# Antibody Fv replacements against ribosome-binding factor A

Target, ribosome-binding factor A from the FCB group: MTEHDLPKVKDVIEQTLRERCGDVFELIAVRPDFDQYGDEILVIKAIFNEDRLGAQRTSGLIRHLRPKLAEVGTEAFPIISFIAKSELRDRDLEAFRSY

Starting Fv, with heavy chain (HC) and light chain (LC) each numbered sequentially: VH: EVQLVQSGPELKKPGASVKVSCKASGYTFTKYSINWVRQAPGQGLEWMGWINTSTGRPTYADDFKGRFVFSLDTSVSTAYLQISSLKAEDTAVYYCERGLSGENWGQGTLVTVSS VL: DIQVTQSPSSLSASVGDRVTITCITSTDIDGDLNWYQQKPGKVPKLLISGASDLAPGVPSRFSGSGSGTDFTLTISSLQPEDVATYYCLQDYEPPYTFGQGTKVEIK

Co-folded model of the target and the binder:
């Protein structure tokens, strides 16, 4: 994945998460990385500020996301962590903002 | 305060073209797709397709592949629907909508095609 | 393409009645079904997303249920302001498809 693609990759991830899970995210941080076998992955931290996150919407996220990622030029596998803001210290949140 | 403001009503003759605009405000335009929905007079809602606001890549429902073109001008946070070779059956209200499961719809644009 | 069959096409009920509207899909769509209300002369309004998640500001007399292929919108006690046409939409996979609508009237 090239540096030219990352802004569009982030946009696709944010579009998919917000559209399917709702406008509940304070931060969606995206970082490209590699797994232990050298395959490209996308590390995604989705920080939400609601009491709950709709479980039915999250179960199909990878299915919706992978075709859209392919359209913007990446086959990297998305790894998504949903984290309640209330579980984070301020410094943890700021670290995710720098992704 | 998310708003989608559409261009005004259009009266056209068969064979003409029309371009409907949908200007978004109150959010980061590239963070949500724009869907287009048609409603003919007295009829139900019809999903026409959507456009990825980051890439400009459109997706059309089968019935709207051809004369219907979605486009963007991201510098002014605006989505467009262009319909060419207008037919009487294109008479409808055309809505833009942010992200399907959201509550942000444009006010609709009536396109009337009459001889 | 996923077919969505909405029933009934219209209904007439008294204030206070329980009203149910059904959408049936041609394939399993998990819970990826939205419900919209459109009052005469107005733009559509989201009522329910994800089969059962009530949108902000929607009265609690509205509820949604179902998964797989069978989905129901329920108005527990019909009010005069609920006169509208109701639509379901599957957003499981493109092309997304609306049901044909259910017109609700007061007797």

Every structure and binding outcome described here is a computational prediction, not a measurement.

## Trial 1: HC L100D

HC L100D, in CDR-H3, ranks far lower than the starting design, which remains the parent sequence. The leucine has no stable target contact, yet with aspartate the complex cannot be placed reliably. Lost contacts do not explain this, though a new negative charge near target E19 and D23 might.

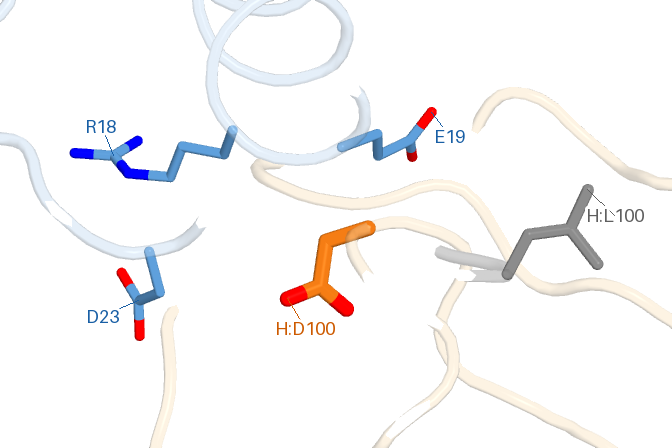
HC L100D is laid onto the earlier pose near target R18, E19 and D23, with the old side chain gray, the new one orange and target residues blue. These views use one predicted model apiece and draw its polar contacts as dashes; some don't hold up in repeat predictions, and the text doesn't count them.

## Trial 2: LC Y92N

LC Y92N, in CDR-L3, is predicted to weaken binding and is dropped. Tyrosine rests against target R63 and makes backbone hydrogen bonds to target R63 and H64. Asparagine keeps only the bond to R63, probably being too small to cover the arginine. Elsewhere, HC Y32 and HC R98 gain contacts, while HC S33 loses its bonds to target E19.

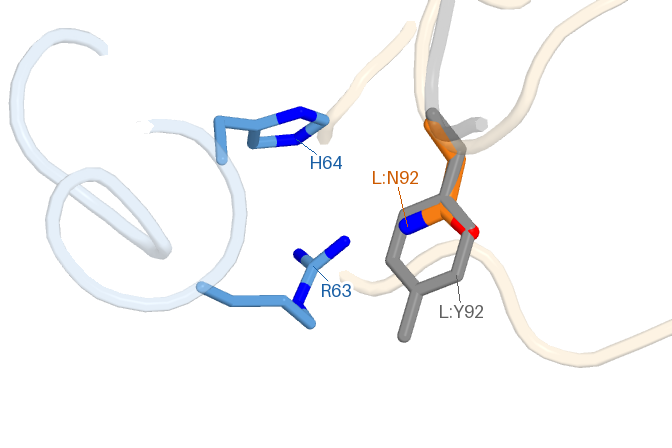
LC Y92N is shown with target R63 and H64.

## Trial 3: HC K31F

With HC K31F in CDR-H1, the design is far inferior by the score, so the parent sequence stands. Lysine forms salt bridges with target D11 and E14, which sit about one turn apart on a helix. Phenylalanine has no charge to offer this acidic pair, a likely reason why no dependable binding pose emerges.

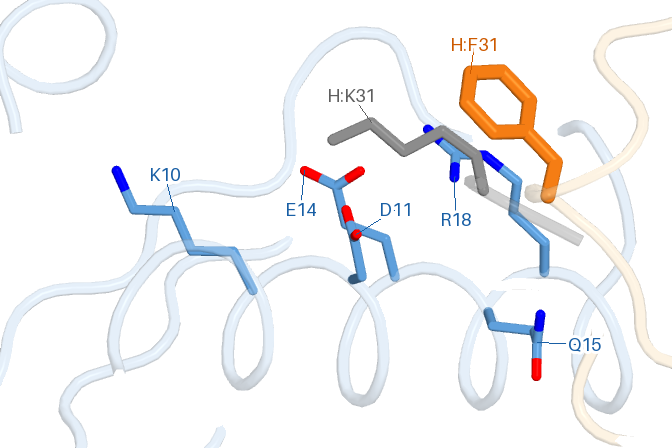
HC K31F is shown with target K10, D11, E14, Q15 and R18.

## Trial 4: HC K31S/S101Q

The double replacement HC K31S/S101Q ranks worse and is not kept. It removes the lysine that bridges target D11 and E14, and lengthens the CDR-H3 serine that hydrogen-bonds to the backbone of target E19. The pose is too uncertain to assign new contacts. Losing the charge is a plausible cause, but the two effects are not separated.

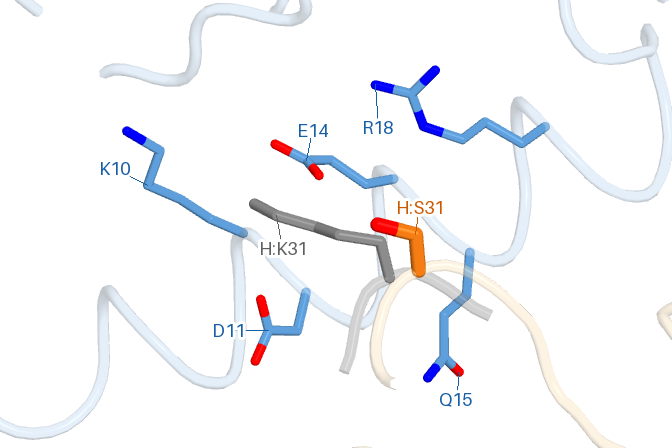
HC K31S is shown with target K10, D11, E14, Q15 and R18.

## Trial 5: HC S101Q/LC D91Y

HC S101Q/LC D91Y is predicted to strengthen binding and becomes the parent sequence. HC Q101 keeps the hydrogen bond to the target E19 backbone, and its longer side chain also lies against target E19 and G22. In CDR-L3, LC Y91 retains a backbone bond to target R20 and trades the salt bridge for packing, which suits the flat surface of an arginine.

HC K31 and HC Y32 gain bonds to target R18, while HC S33 releases target E19 and LC D32 loses its salt bridge to target R63. Broader packing may account for the gain, but neither replacement can be credited alone.

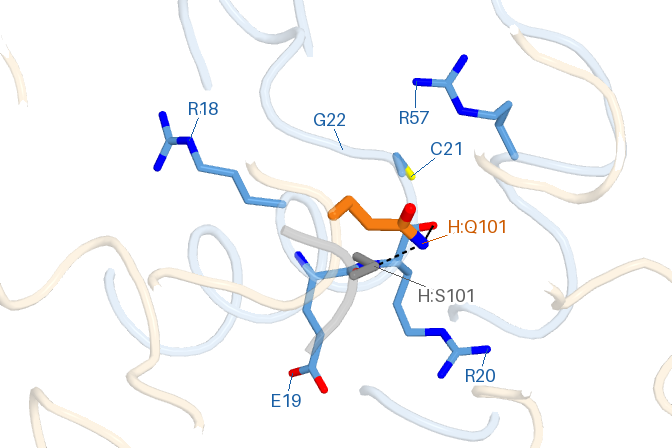
HC S101Q is shown with target R18, E19, R20, C21, G22 and R57.

## Trial 6: HC K31S/R57K

HC K31S/R57K ranks much lower than the new parent sequence and is discarded. In CDR-H2, HC K57 reproduces the arginine's packing and salt bridge with target E71. HC S31, however, offers just a hydrogen bond to target E14 where lysine engages target D11, E14 and R18. HC Q101 and LC Y96 also lose bonds to target E19. The contacts point toward HC position 31, without isolating it.

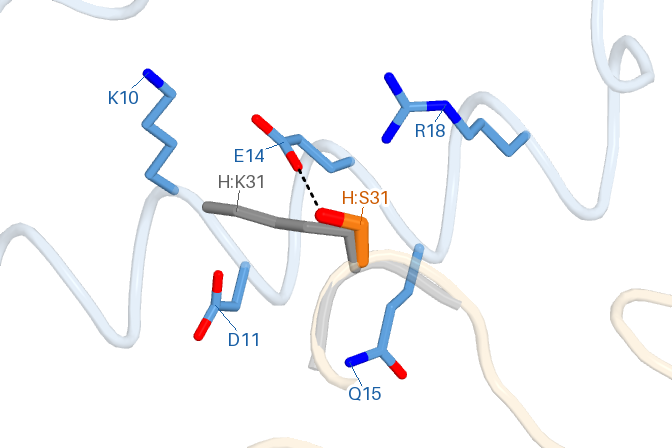
HC K31S is shown with target K10, D11, E14, Q15 and R18.

## Trial 7: HC K31S

On its own, HC K31S is predicted to weaken binding greatly, and the lysine stays. Without the residue that bridges target D11 and E14, the model finds no convincing pose. This replacement is therefore enough to produce a large drop like that of trial 6.

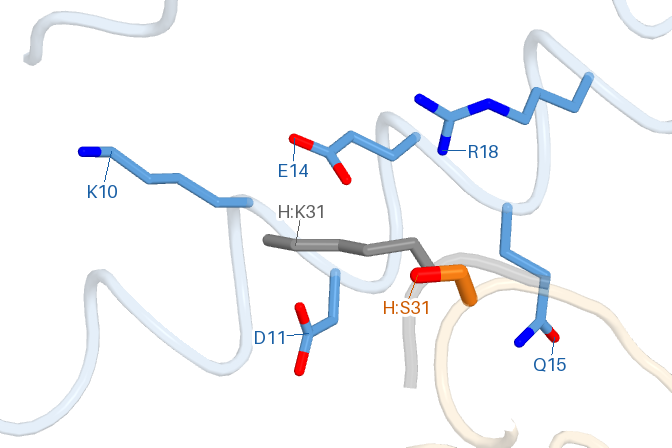
HC K31S is shown with target K10, D11, E14, Q15 and R18.

## Trial 8: HC K31Q

The parent sequence is far superior by the score to HC K31Q and is retained. Glutamine is long enough to lie along target E14 and hydrogen-bond to it, but both salt bridges and the contacts with target D11 and R18 disappear. Length and polarity apparently cannot stand in for positive charge.

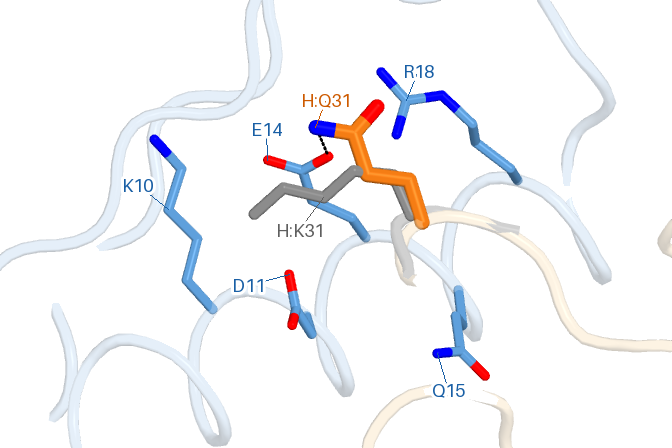
HC K31Q is shown with target K10, D11, E14, Q15 and R18.

## Trial 9: LC G31N

LC G31N, in CDR-L1, leaves the ranking about the same and is not adopted. The glycine backbone hydrogen-bonds to target Q56, whereas asparagine only grazes target R57. LC D32 also loses its bond to target Q56, so these bonds seem to contribute little.

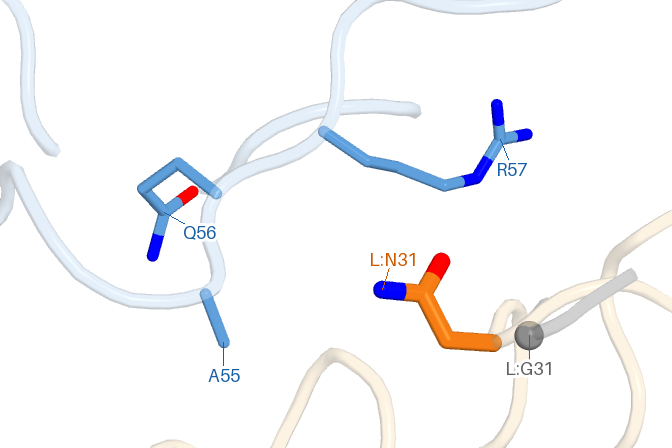
LC G31N is shown with target A55, Q56 and R57.

## Trial 10: HC Q101D

A large fall in rank follows HC Q101D, and the parent sequence keeps glutamine. That residue bonds to the target E19 backbone and covers target E19 and G22, but the aspartate variant has no trustworthy pose. A carboxylate normally cannot donate a hydrogen bond and may be repelled by target E19, echoing trial 1.

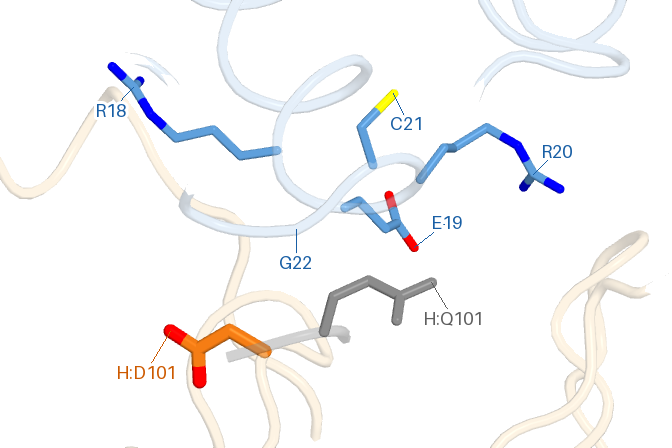
HC Q101D is shown with target R18, E19, R20, C21 and G22.

## Trial 11: LC G31H

LC G31H ranks roughly level with the parent sequence, which is unchanged. Histidine leans on target Q56 in place of the glycine's backbone bond, and LC S52 gains a bond to that target residue as LC D32 loses one. The contacts appear to be exchanged without net benefit.

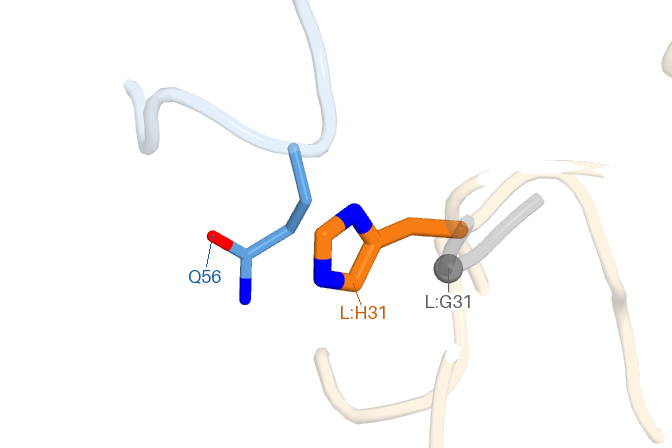
LC G31H is shown with target Q56.

## Trial 12: HC K31S/S54I

HC K31S/S54I is inferior by the score and is set aside. HC S31 loses both salt bridges and only brushes target Q15. In CDR-H2, HC I54 gives up the serine's hydrogen bond to target D11 but nestles against target K8, D11, V12 and Q15. HC S33 regains target E19, while HC Y32 loses target R18 and D23. The drop is smaller than for HC K31S alone, so the added packing may partly compensate.

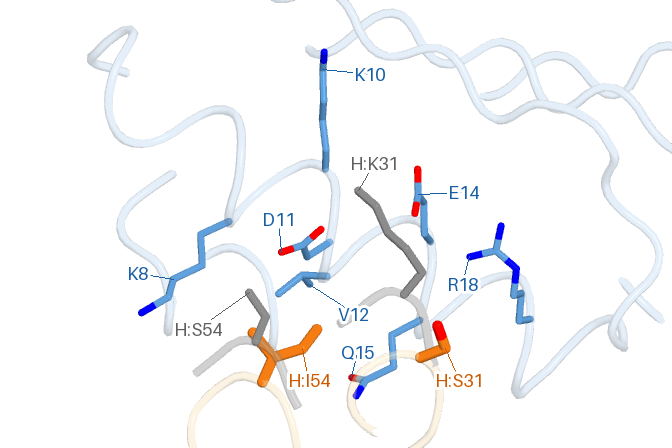
HC S54I and HC K31S are shown with target K8, K10, D11, V12, E14, Q15 and R18.

## Trial 13: HC W50H

HC W50H, in CDR-H2, ranks higher and is carried forward as the parent sequence. Tryptophan lies against target K68, whereas the smaller histidine hydrogen-bonds to target E19, and HC S33 recovers a bond to the same glutamate. Better polar partners for this carboxylate plausibly outweigh the lost packing. The gain comes even though HC N52 loses its bond to target Q15, and LC G31 and LC D32 lose theirs to target Q56.

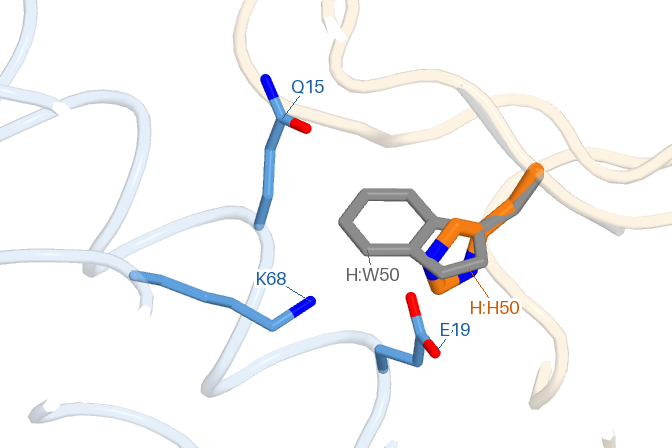
HC W50H is shown with target Q15, E19 and K68.

## Trial 14: HC K31S

In this background, HC K31S ranks worse and is rejected. A hydrogen bond to target E14 replaces the salt bridges to target D11 and E14 and the backbone bond to target R18, while LC Y92 adds a bond to target R63. The penalty is milder than in trial 7, perhaps because HC H50 helps hold the pose.

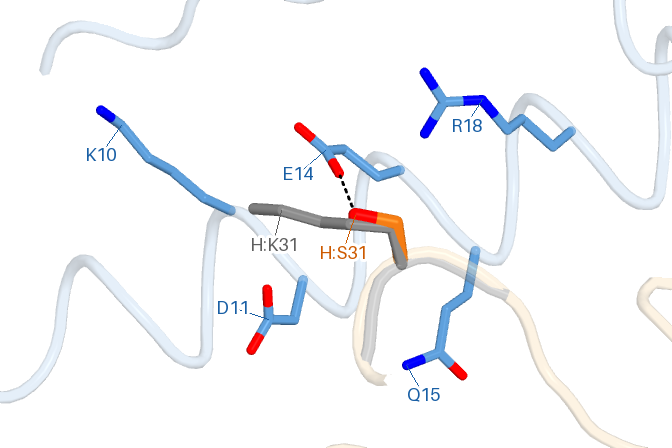
HC K31S is shown with target K10, D11, E14, Q15 and R18.

## Trial 15: LC Y91N

Weaker binding is predicted for LC Y91N, so tyrosine stays. The backbone bond to target R20 survives, but the ring's packing on that arginine is gone. HC L100 also loses contact with target E19, and LC D30 with target S59. New contacts from HC Q101 to target R20 and LC D32 to target R63 do not make up the difference, suggesting that the ring matters.

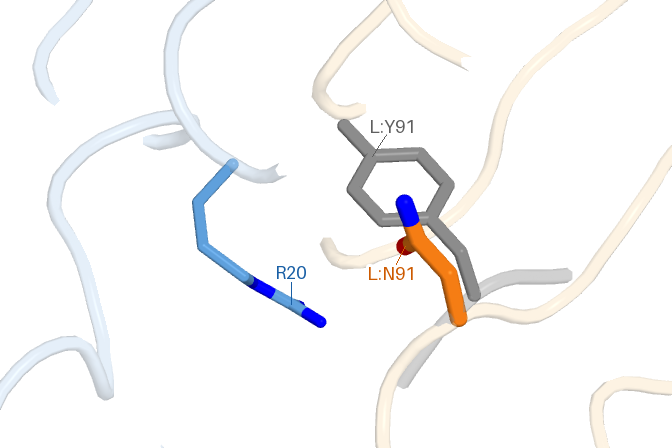
LC Y91N is shown with target R20.

## Trial 16: HC S54I/LC Y91N

HC S54I/LC Y91N ranks below the parent sequence and goes no further. HC I54 again fits against target K8, D11, V12 and Q15, at the cost of hydrogen bonds to target K8 and D11. LC N91 again leaves target R20 without the ring. HC K31 also loses both salt bridges and comes close to the like charge of target R18. Since LC Y91N alone already ranks lower, the isoleucine's own effect remains unclear.

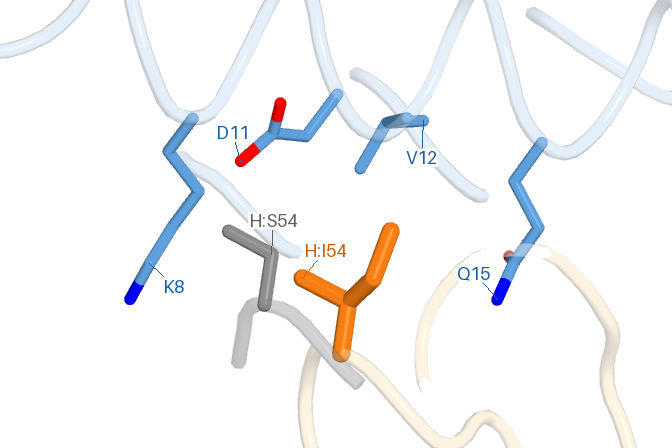
HC S54I is shown with target K8, D11, V12 and Q15.

## Trial 17: HC K31S/R57K

Applied to the current parent sequence, HC K31S/R57K is inferior by the score and is not retained. HC K57 preserves the packing and salt bridge with target E71, HC S31 only hydrogen-bonds to target E14, and LC G31 regains its bond to target Q56. The outcome resembles trial 14, consistent with most of the cost arising at HC position 31.

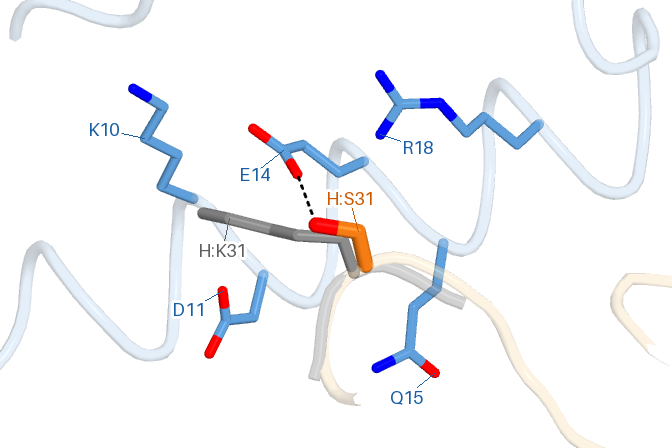
HC K31S is shown with target K10, D11, E14, Q15 and R18.

## Trial 18: LC G31F

LC G31F makes little difference to predicted binding, and the parent sequence stands. Glycine now has no persistent target contact, while phenylalanine settles against target Q56. HC N52 and LC Y92 add bonds to target Q15 and R63, respectively. As with histidine, covering target Q56 seems to bring no benefit.

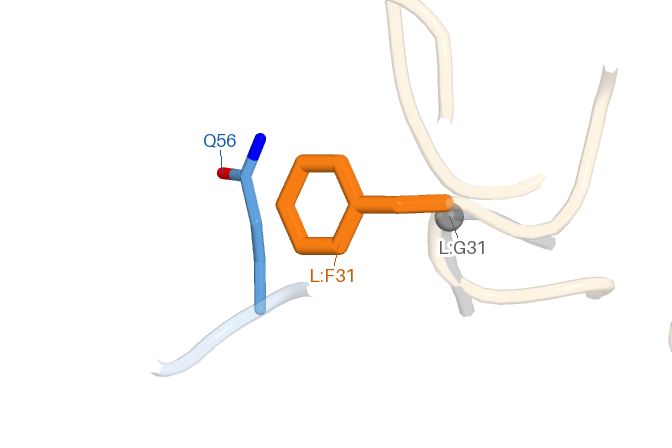
LC G31F is shown with target Q56.

## Final design and what the target favors

The best design comes from trial 13 and carries HC W50H/HC S101Q/LC D91Y. It ranks far higher than the start, and its interface is predicted with moderate confidence.

Final Fv: VH: EVQLVQSGPELKKPGASVKVSCKASGYTFTKYSINWVRQAPGQGLEWMGHINTSTGRPTYADDFKGRFVFSLDTSVSTAYLQISSLKAEDTAVYYCERGLQGENWGQGTLVTVSS VL: DIQVTQSPSSLSASVGDRVTITCITSTDIDGDLNWYQQKPGKVPKLLISGASDLAPGVPSRFSGSGSGTDFTLTISSLQPEDVATYYCLQYYEPPYTFGQGTKVEIK

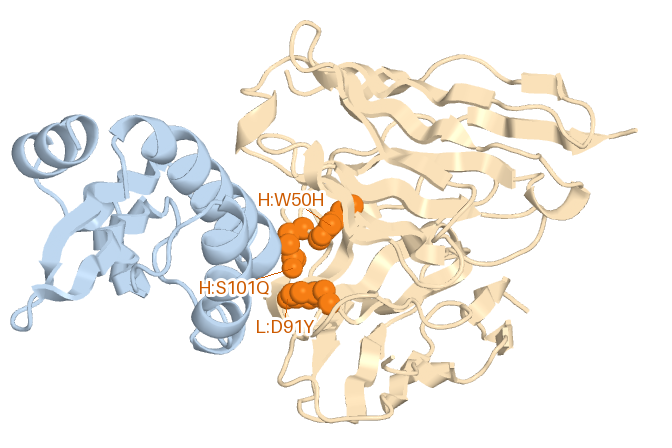
The final complex shows the target in pale blue and the binder in pale orange, with side chains that differ from the start as orange spheres.

The predictions favor a binder that follows the target helix carrying D11, E14, E19 and R20. The clearest preference is for lysine at HC 31, facing target D11 and E14, where serine, glutamine and phenylalanine all rank lower. Target E19 appears best served by hydrogen-bond donors, namely HC H50, HC S33 and LC Y96 together with HC Q101 at its backbone, and by the nonpolar side chain of HC L100.

Tyrosines at LC 91 and LC 92 are favored against target R20 and R63, with LC D32 and LC E93 supplying opposite charges. At HC 57, both arginine and lysine pair with target E71 in the models, although no trial isolates that choice. Isoleucine at HC 54 is likewise unresolved, and LC 31 accepts several side chains without gain.

The predictions argue against removing the positive charge at HC 31, placing aspartate at HC 100 or HC 101, and shrinking either CDR-L3 tyrosine at LC 91 or LC 92 to asparagine.